The surface that this antibody Fv covered on the bacterial UPF0434 protein Dret_0718 consisted mostly of loops. It included a leucine-bearing helix near the amino terminus and a hydrophobic stretch flanked by acidic residues.

Target sequence: MSINKELLDLLACPQCKGELEPTGAEDGLICHSCAVVYPVEDGIPVMLIDEAVSLSDWEAGKRRKHP

Starting antibody: VH: QVQLVQSGAEVKKPGSSVKVSCKASGGTLSDSVVSWVRQAPGQGLEWMGWIIVNVDLSNYAQKFQGRVIITADESSNTAYMELNSLKSEDTAVYYCAKRDLRKSYDSSGNPYRRFDIWGQGTMVTVSS VL: DIVLTQTPLSLPVSLGDQASISCRSSQSPLHDGDETSLHWYLQKPGQSPKLLIYKASNRASGVPDRFSGSGSGTDFTLKISRVEAEDLGVYFCSQSLDGGDITFGAGTKLELK

Modelled complex:
Amino acid sequence: MSINKELLDLLACPQCKGELEPTGAEDGLICHSCAVVYPVEDGIPVMLIDEAVSLSDWEAGKRRKHP
Amino acid sequence: QVQLVQSGAEVKKPGSSVKVSCKASGGTLSDSVVSWVRQAPGQGLEWMGWIIVNVDLSNYAQKFQGRVIITADESSNTAYMELNSLKSEDTAVYYCAKRDLRKSYDSSGNPYRRFDIWGQGTMVTVSS
Amino acid sequence: DIVLTQTPLSLPVSLGDQASISCRSSQSPLHDGDETSLHWYLQKPGQSPKLLIYKASNRASGVPDRFSGSGSGTDFTLKISRVEAEDLGVYFCSQSLDGGDITFGAGTKLELK
Repeated sequence: MSINKELLDLLACPQCKGELEPTGAEDGLICHSCAVVYPVEDGIPVMLIDEAVSLSDWEAGKRRKHP
Repeated sequence: QVQLVQSGAEVKKPGSSVKVSCKASGGTLSDSVVSWVRQAPGQGLEWMGWIIVNVDLSNYAQKFQGRVIITADESSNTAYMELNSLKSEDTAVYYCAKRDLRKSYDSSGNPYRRFDIWGQGTMVTVSS
Repeated sequence: DIVLTQTPLSLPVSLGDQASISCRSSQSPLHDGDETSLHWYLQKPGQSPKLLIYKASNRASGVPDRFSGSGSGTDFTLKISRVEAEDLGVYFCSQSLDGGDITFGAGTKLELK
């Protein structure tokens, strides 16, 4: 799934307000400053700080956070 | 139990605007995506747009781009849909529906998102 | 946008019949998405639509096990193993993907013969 590019231009990291970069598969939005990825699920960016995945975990293939 | 309660029916003249409200109770809209869907009499369902409430980001169907404004007010736990330049073909029942942005977890620890919850609908009649 | 074509548009049944409703999407095989973005709703007369099946095959809470969803590629099916009176109404498939428009099929009216 890919995110709408026009919507991406309107989004900012909910933690730092910095710019977001799509992952290569366009299944996440990277905030480099916070070193996290916000998942994109069903075409919707999950812009919740506590559901973000660390960039290192994302690159290792981890996609979820257990309660 | 989460419920969505919409504002009452409205009768409007062509060229005017309507703003329908959708108030949540028993839960918060802040962790939600709210969609607006309409249904003309005897017709199918037509998606108008959604809003990701906590980041105030709206996405509109191409057909309604420029005429629809979808907003939310987290403090009142209410979403709104405003449709401008009304025509007779805008006569329809307008629904809000929400889906959780936040994951829930079942007894085995598997993530899932809560299902859509729909409001009761708001009839908007556009007649001259 | 993805076009969803439902067949049939009207499905007359007797109570106790099996029923099968098809939804075909215009993008093969959900080229950018997956079959999990396809959902089924039932709308009874005078009511809001109610989710039956999400992500092609998962029953929503409280939906009886006589409802099942399946799909492969661009073809998706809702089945009712034994139709009951409470199952009558209009069934819609819908698809959400990629931040694009959400689309609905035209609906299938399940009605008594």

All structures and binding outcomes were computed, and none was measured. Antibody residues carry the prefix H: or L: for the heavy or light chain, target residues carry none, and numbering is sequential along each chain. Each round modified the current lead, the best design up to that point.

Round 1 put isoleucine in place of H:Leu57, a CDR-H2 residue that rested against Leu7, Leu10 and Leu11. Predicted affinity rose, and the variant became the current lead. Isoleucine kept Leu10 and Leu11 but gave up Leu7, while L:Ser37, L:His39 and L:Ser96 gained contacts with Asp42. Branching closer to the backbone may have let the whole Fv settle differently.

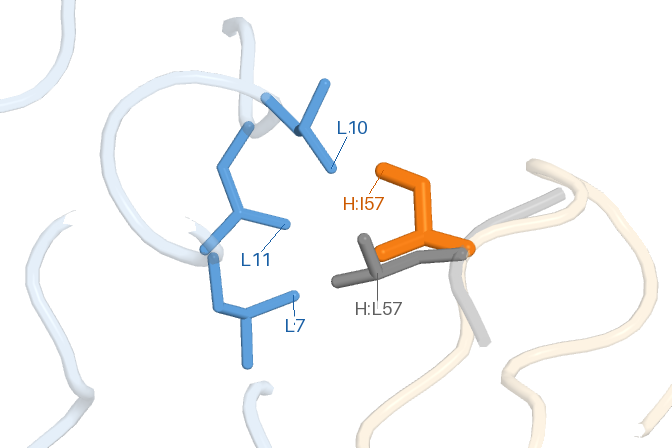
Isoleucine (orange) in place of H:Leu57 (gray), with target residues Leu7, Leu10 and Leu11 (blue). These views use one predicted model apiece and draw its polar contacts as dashes; some don't hold up in repeat predictions, and the text doesn't count them.

Round 2 tested lysine in place of H:Arg102, which formed a salt bridge from CDR-H3 to Asp50. Predicted affinity fell sharply, and the antibody could not be placed reliably on the target. Because the positive charge was conserved, the reach and forked hydrogen-bonding group of arginine probably mattered.

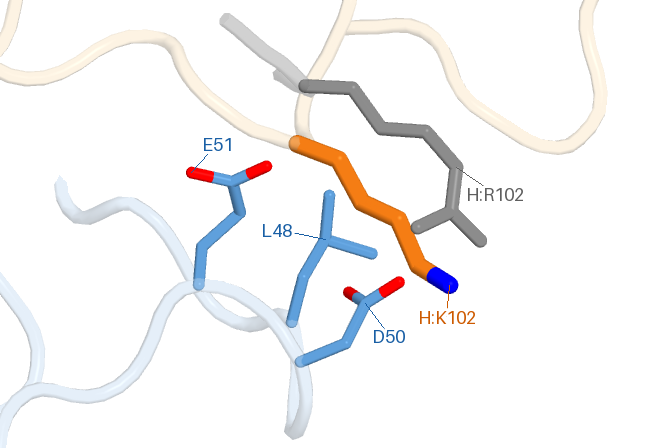
Lysine in place of H:Arg102, overlaid on the lead's pose near Leu48, Asp50 and Glu51.

In round 3, proline stood in place of H:Arg99, the CDR-H3 salt-bridge partner of Asp42. The mutation was predicted to be severely damaging, and no dependable binding mode emerged. Proline cannot pair with a carboxylate, and its ring may also have distorted the base of the loop.

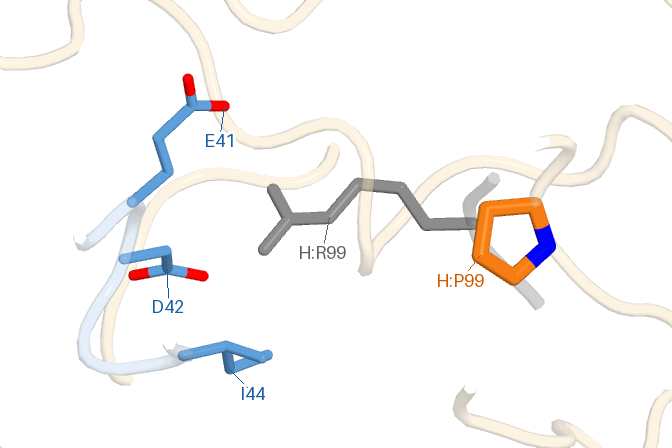
Proline in place of H:Arg99, with Glu41, Asp42 and Ile44.

Round 4 combined arginine in place of H:Asn59, which grazed Asn4 and Leu7, with glutamate in place of L:Ser96, a CDR-L3 residue hydrogen-bonded to the Asp42 backbone. Predicted affinity decreased, and the binding geometry became uncertain. A carboxylate beside Asp42 would plausibly be repelled, although neither mutation was tested alone.

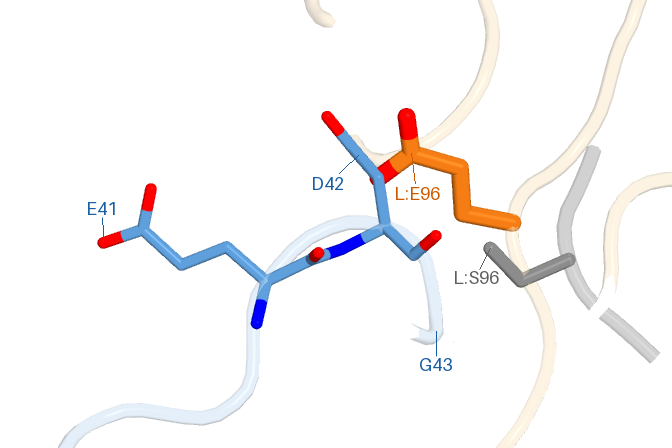
Glutamate in place of L:Ser96, overlaid on the lead's pose near Glu41, Asp42 and Gly43.

Round 5 introduced isoleucine in place of H:Ser58, which brushed Leu7, and valine in place of H:Leu101, which lay against Val46 and Leu48. The pair was predicted to destabilize the complex greatly. No trustworthy arrangement was found, so it remained a conjecture that the shorter valine fell short of the hydrophobic stretch.

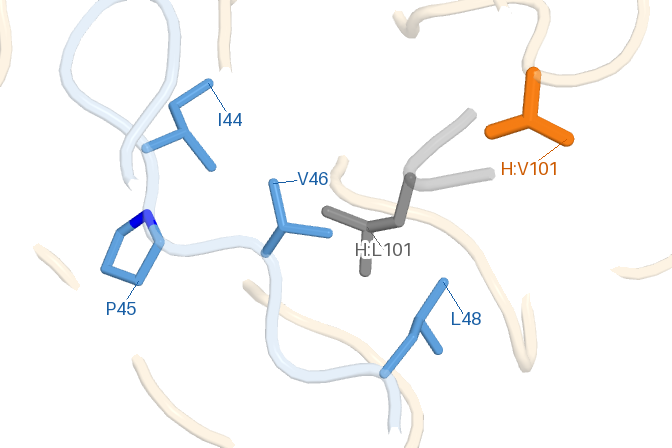
Valine in place of H:Leu101, overlaid on the lead's pose near Ile44, Pro45, Val46 and Leu48.

Round 6 tried threonine in place of H:Asn59, at the fringe of Asn4 and Leu7. Predicted affinity probably fell, and the lead was retained. Threonine kept only a faint contact with Leu7, and L:Ser37 lost its packing against Asp42, perhaps through a small change in how the Fv sat.

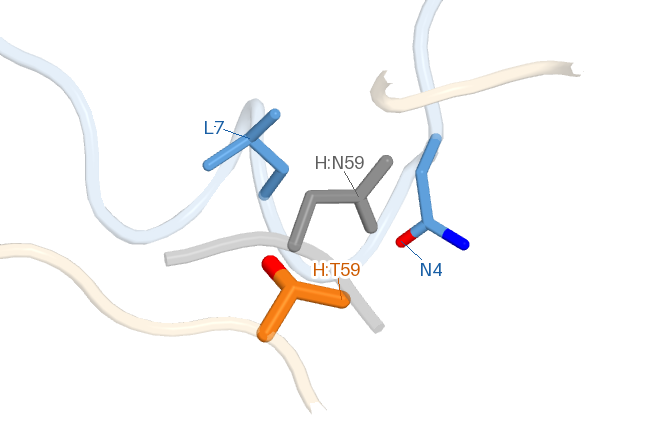
Threonine in place of H:Asn59, with Asn4 and Leu7.

Round 7 put leucine in place of H:Ile52, glutamate in place of H:Lys103 and serine in place of L:Gly99. The isoleucine had covered Ile44 and Pro45, the lysine had formed a salt bridge with Glu41 and a backbone hydrogen bond to Glu51, and the glycine had bonded backbone to backbone with Ser2. Predicted affinity increased greatly, and all three mutations were carried forward.

H:Leu52 kept Pro45, and L:Ser99 lay lightly against Ser2 and Asn4. H:Glu103 engaged the target's basic carboxy-terminal tail, forming a salt bridge with Arg64 and a hydrogen bond to His66. The H:Leu101 backbone also bonded to Arg64, although that residue now lay near the like charge of H:Arg113. Recruiting the tail was a plausible source of the gain, but the charge reversal was not isolated.

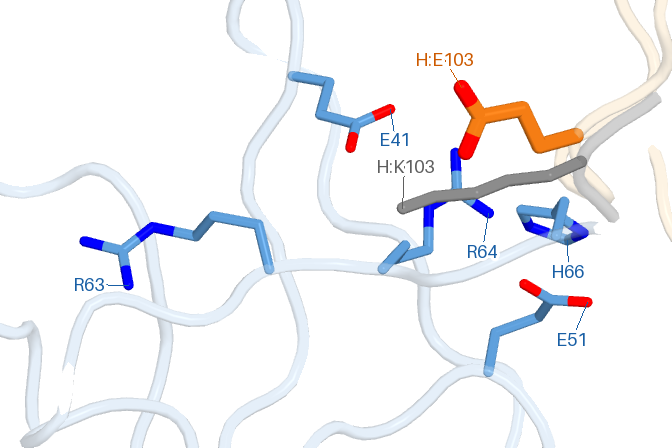
Glutamate in place of H:Lys103, with Glu41, Glu51, Arg63, Arg64 and His66.

Round 8 used isoleucine in place of H:Arg99, which held Asp42 and the Glu41 backbone. It added asparagine in place of L:Ser99, near Ser2 and Asn4, and glutamine in place of L:Gly100, which skimmed Gly43. Together they were predicted to be highly damaging. The antibody shifted, the asparagine only brushed Met1 and Asn4, and the other new residues made no lasting contact. H:Arg113 also lost its salt bridge with Glu41, suggesting that the hold on the acidic pair had come undone.

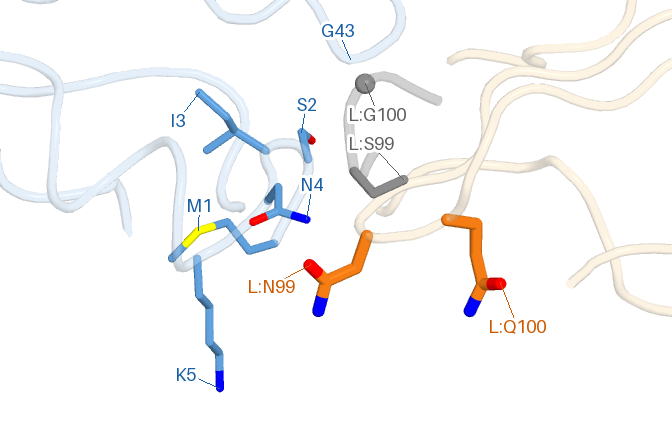
Asparagine in place of L:Ser99 and glutamine in place of L:Gly100, with Met1 through Lys5 and Gly43.

In round 9, phenylalanine went in place of H:Asp31, a CDR-H1 residue lying against Leu48. Predicted affinity fell steeply, with no well-defined complex to explain why. A hydrophobic neighbor does not guarantee room for an aromatic ring, and crowding was one possibility.

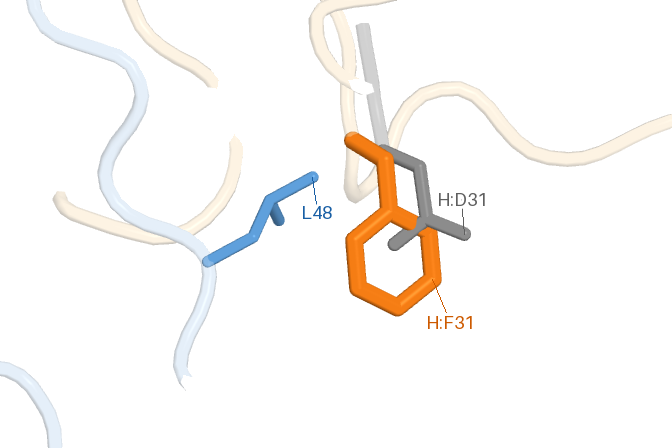
Phenylalanine in place of H:Asp31, overlaid on the lead's pose near Leu48.

Round 10 paired phenylalanine in place of H:Val55, which contacted Met47, with lysine in place of H:Leu101, which met Val46, Leu48 and Arg64. The mutations were predicted to destabilize the complex strongly, and its geometry was left unresolved. Excess bulk beside Met47 or a charge on the hydrophobic stretch could have been responsible.

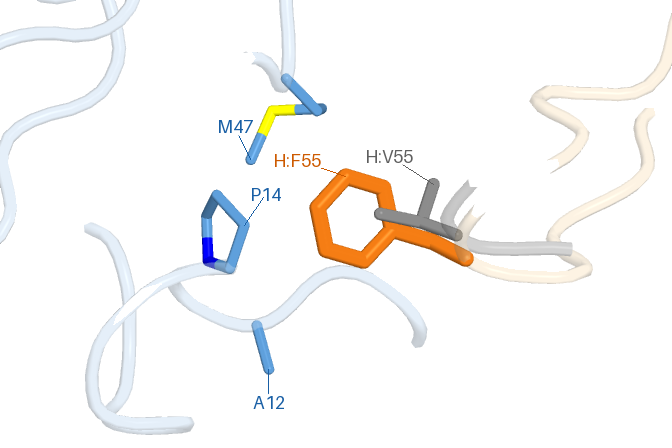
Phenylalanine in place of H:Val55, overlaid on the lead's pose near Ala12, Pro14 and Met47.

Round 11 restored isoleucine in place of H:Leu52, which sat on Pro45, and leucine in place of H:Ile57, which sat on Leu10 and Leu11. A large decrease in predicted affinity followed. The restored residues regained Ile44 and Leu7, respectively, but L:Ser96 lost its packing against Asp42. As in round 1, side-chain shape in CDR-H2 seemed to influence how the light chain met the target.

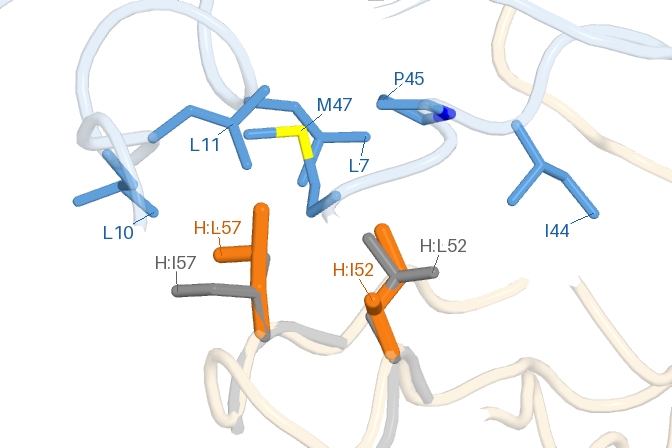
Leucine in place of H:Ile57 and isoleucine in place of H:Leu52, with Leu7, Leu10, Leu11, Ile44 and Pro45.

Round 12 altered CDR-H3 with valine in place of H:Leu101, leucine in place of H:Glu103 and serine in place of H:Tyr105. The original leucine touched Val46, Leu48 and Arg64, the glutamate held Arg64 and His66, and the tyrosine leaned on His66. Predicted affinity decreased sharply, and no reliable placement was obtained. Losing the charge and ring that met the tail may have compounded the shortening at H:101.

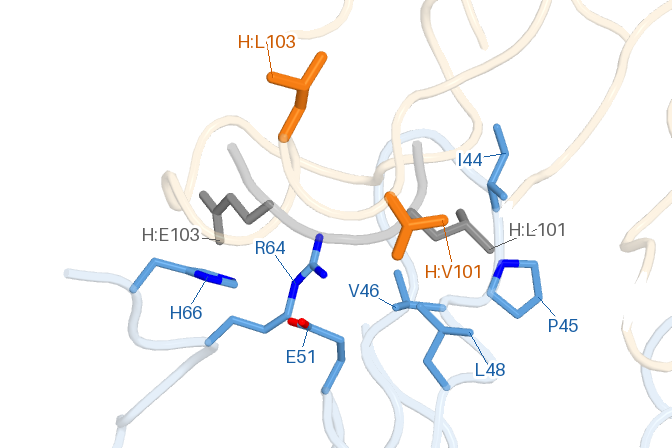
Valine in place of H:Leu101 and leucine in place of H:Glu103, overlaid on the lead's pose near Val46, Leu48, Arg64 and His66.

Round 13 put glutamine in place of H:Leu52, on Pro45, and tyrosine in place of L:His39, at the edge of Asp42. Serine also went in place of L:Asp98, which contacted Met1 and the Ser2 backbone. The set was predicted to be damaging. Glutamine bonded to the Pro45 backbone and touched Met47, tyrosine bonded to Asp42, and serine kept Met1 and Ser2. However, H:Val33 lost Ile44, so the new hydrogen bonds may not have repaid the lost hydrophobic packing.

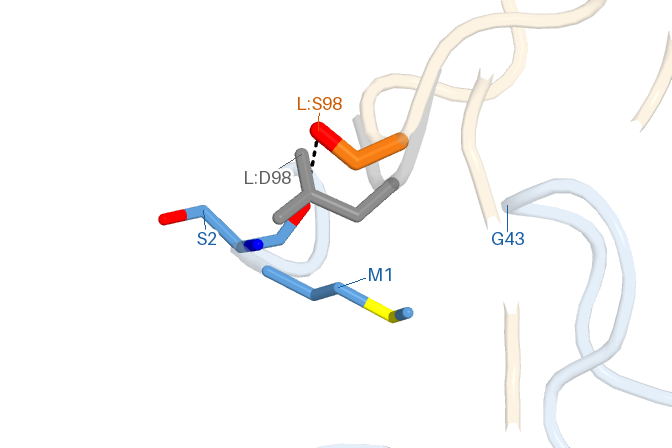
Serine in place of L:Asp98, with Met1, Ser2 and Gly43.

Round 14 introduced glycine in place of L:Leu97, which grazed Gly43, and proline in place of L:Asp98, the neighbor of Met1 and Ser2. The pair was predicted to be advantageous and joined the current lead. Proline lay against Met1 and Ser2, while glycine skimmed Asp42 and Gly43. Next to them, L:Ser99 gained a hydrogen bond to the Asn4 backbone, and L:Gly100 bonded backbone to backbone with Gly43. A flexible residue followed by a rigid one probably reshaped CDR-L3 to present these neighbors.

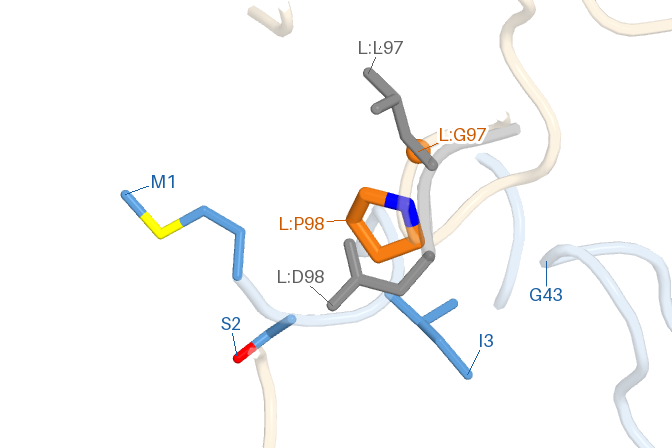
Proline in place of L:Asp98 and glycine in place of L:Leu97, with Met1, Ser2, Ile3 and Gly43.

Round 15 tested threonine in place of H:Ser58, then in marginal contact with Leu10. Predicted affinity fell. Threonine brushed Leu7 and Leu10, and H:Asp31 regained packing against Leu48, but these contacts did not explain the loss.

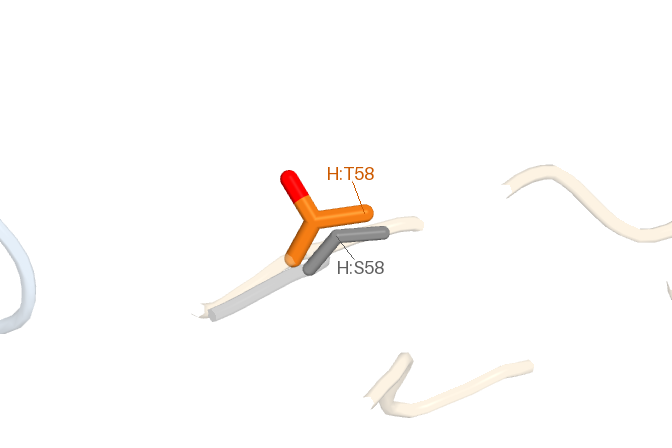
Threonine in place of H:Ser58, with no target residue near enough to be drawn.

Round 16 used asparagine in place of H:Ser30 and glutamine in place of H:Ser58, serines that lightly touched Leu48 and Leu10, respectively. It also put tyrosine in place of L:Gly100, the backbone partner of Gly43. The combination was predicted to destabilize the complex. Asparagine made no persistent contact and glutamine stayed peripheral, whereas tyrosine spread over Ile3, Leu7, Val40, Gly43 and Pro45. The hydrogen bonds to Gly43 and Asn4 disappeared, and H:Leu101 left Val46, so fitting the ring may have disturbed more useful interactions.

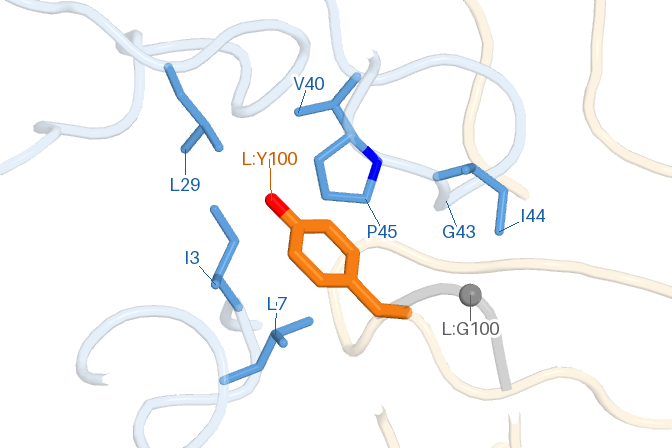
Tyrosine in place of L:Gly100, with Ile3, Leu7, Val40, Gly43 and Pro45.

Round 17 put glycine back in place of L:Ser99, which was hydrogen-bonded to the Asn4 backbone. Predicted affinity decreased. Glycine made only glancing contacts with the amino-terminal segment and Gly43. This single mutation showed that serine contributed in the current lead, probably through its hydrogen bond or by restraining the loop.

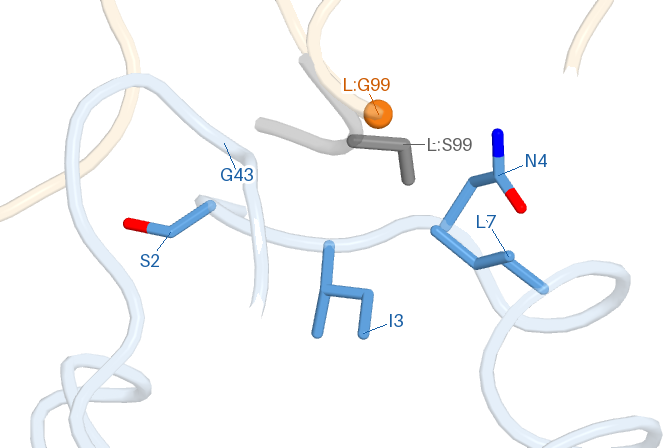
Glycine in place of L:Ser99, with Ser2, Ile3, Asn4, Leu7 and Gly43.

Round 18 combined methionine in place of H:Leu101, which contacted Val46 and Arg64, with leucine in place of L:Pro98, which covered Met1 and Ser2. The mutations were predicted to be damaging. Both new residues kept those partners, and methionine added Leu48, so the contacts offered no clear cause. Greater flexibility may have carried a cost.

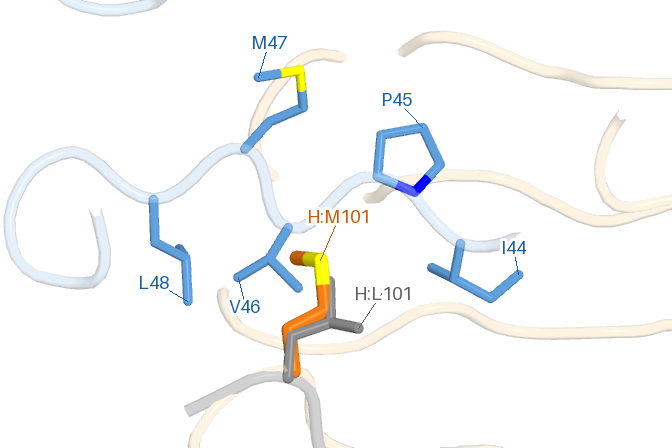
Methionine in place of H:Leu101, with Ile44 through Leu48.

The lead from round 14 was the best design overall, with predicted affinity far above that of the start. It carried the new residues H:Leu52, H:Ile57, H:Glu103, L:Gly97, L:Pro98 and L:Ser99.

Final antibody: VH: QVQLVQSGAEVKKPGSSVKVSCKASGGTLSDSVVSWVRQAPGQGLEWMGWILVNVDISNYAQKFQGRVIITADESSNTAYMELNSLKSEDTAVYYCAKRDLRESYDSSGNPYRRFDIWGQGTMVTVSS VL: DIVLTQTPLSLPVSLGDQASISCRSSQSPLHDGDETSLHWYLQKPGQSPKLLIYKASNRASGVPDRFSGSGSGTDFTLKISRVEAEDLGVYFCSQSGPSGDITFGAGTKLELK

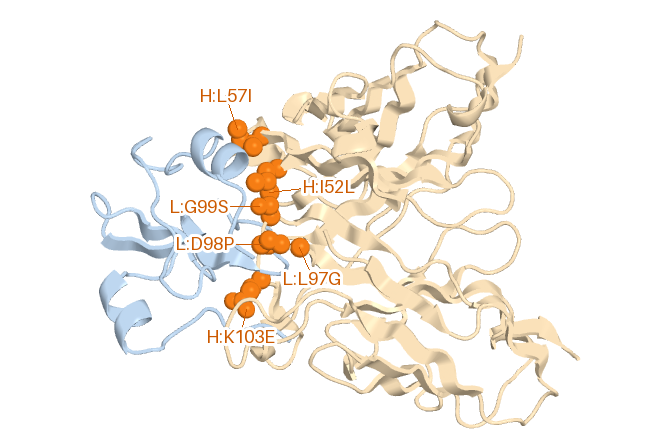
The final complex, with the target pale blue, the antibody pale orange and side chains that differ from the start as orange spheres.

The predictions favored a binder with closely fitted aliphatic side chains over the target's hydrophobic surface: H:Ile57 on Leu10 and Leu11, H:Val33 on Ile44, H:Leu52 on Pro45, H:Leu101 on Val46 and H:Val55 on Met47. H:Trp50 added packing against Leu7 and Pro45, and H:Asn54 bonded to the Met47 backbone. Around this center they favored complementary charge, with arginines at H:99, H:102 and H:113 meeting Asp42, the Asp50 and Glu51 pair, and Glu41, respectively. Glutamate at H:103 lay along Arg64 and Lys65, although without a salt bridge in the final model. In the light chain, they favored polar L:Ser37, L:His39 and L:Ser96 around Asp42, and a compact turn of glycine, proline and serine at L:97 to L:100 that reached the target's backbone.

The predictions disfavored replacing H:Arg99 or H:Arg102, the latter even with lysine, as well as enlarging H:Ser58 or putting phenylalanine at H:31. Combinations that replaced H:Leu101, enlarged L:Gly100 or set an acid beside Asp42 also fared poorly. On this surface, added contacts often accompanied lower predicted affinity, and side-chain shape, charge pairing and loop geometry appeared to be better guides.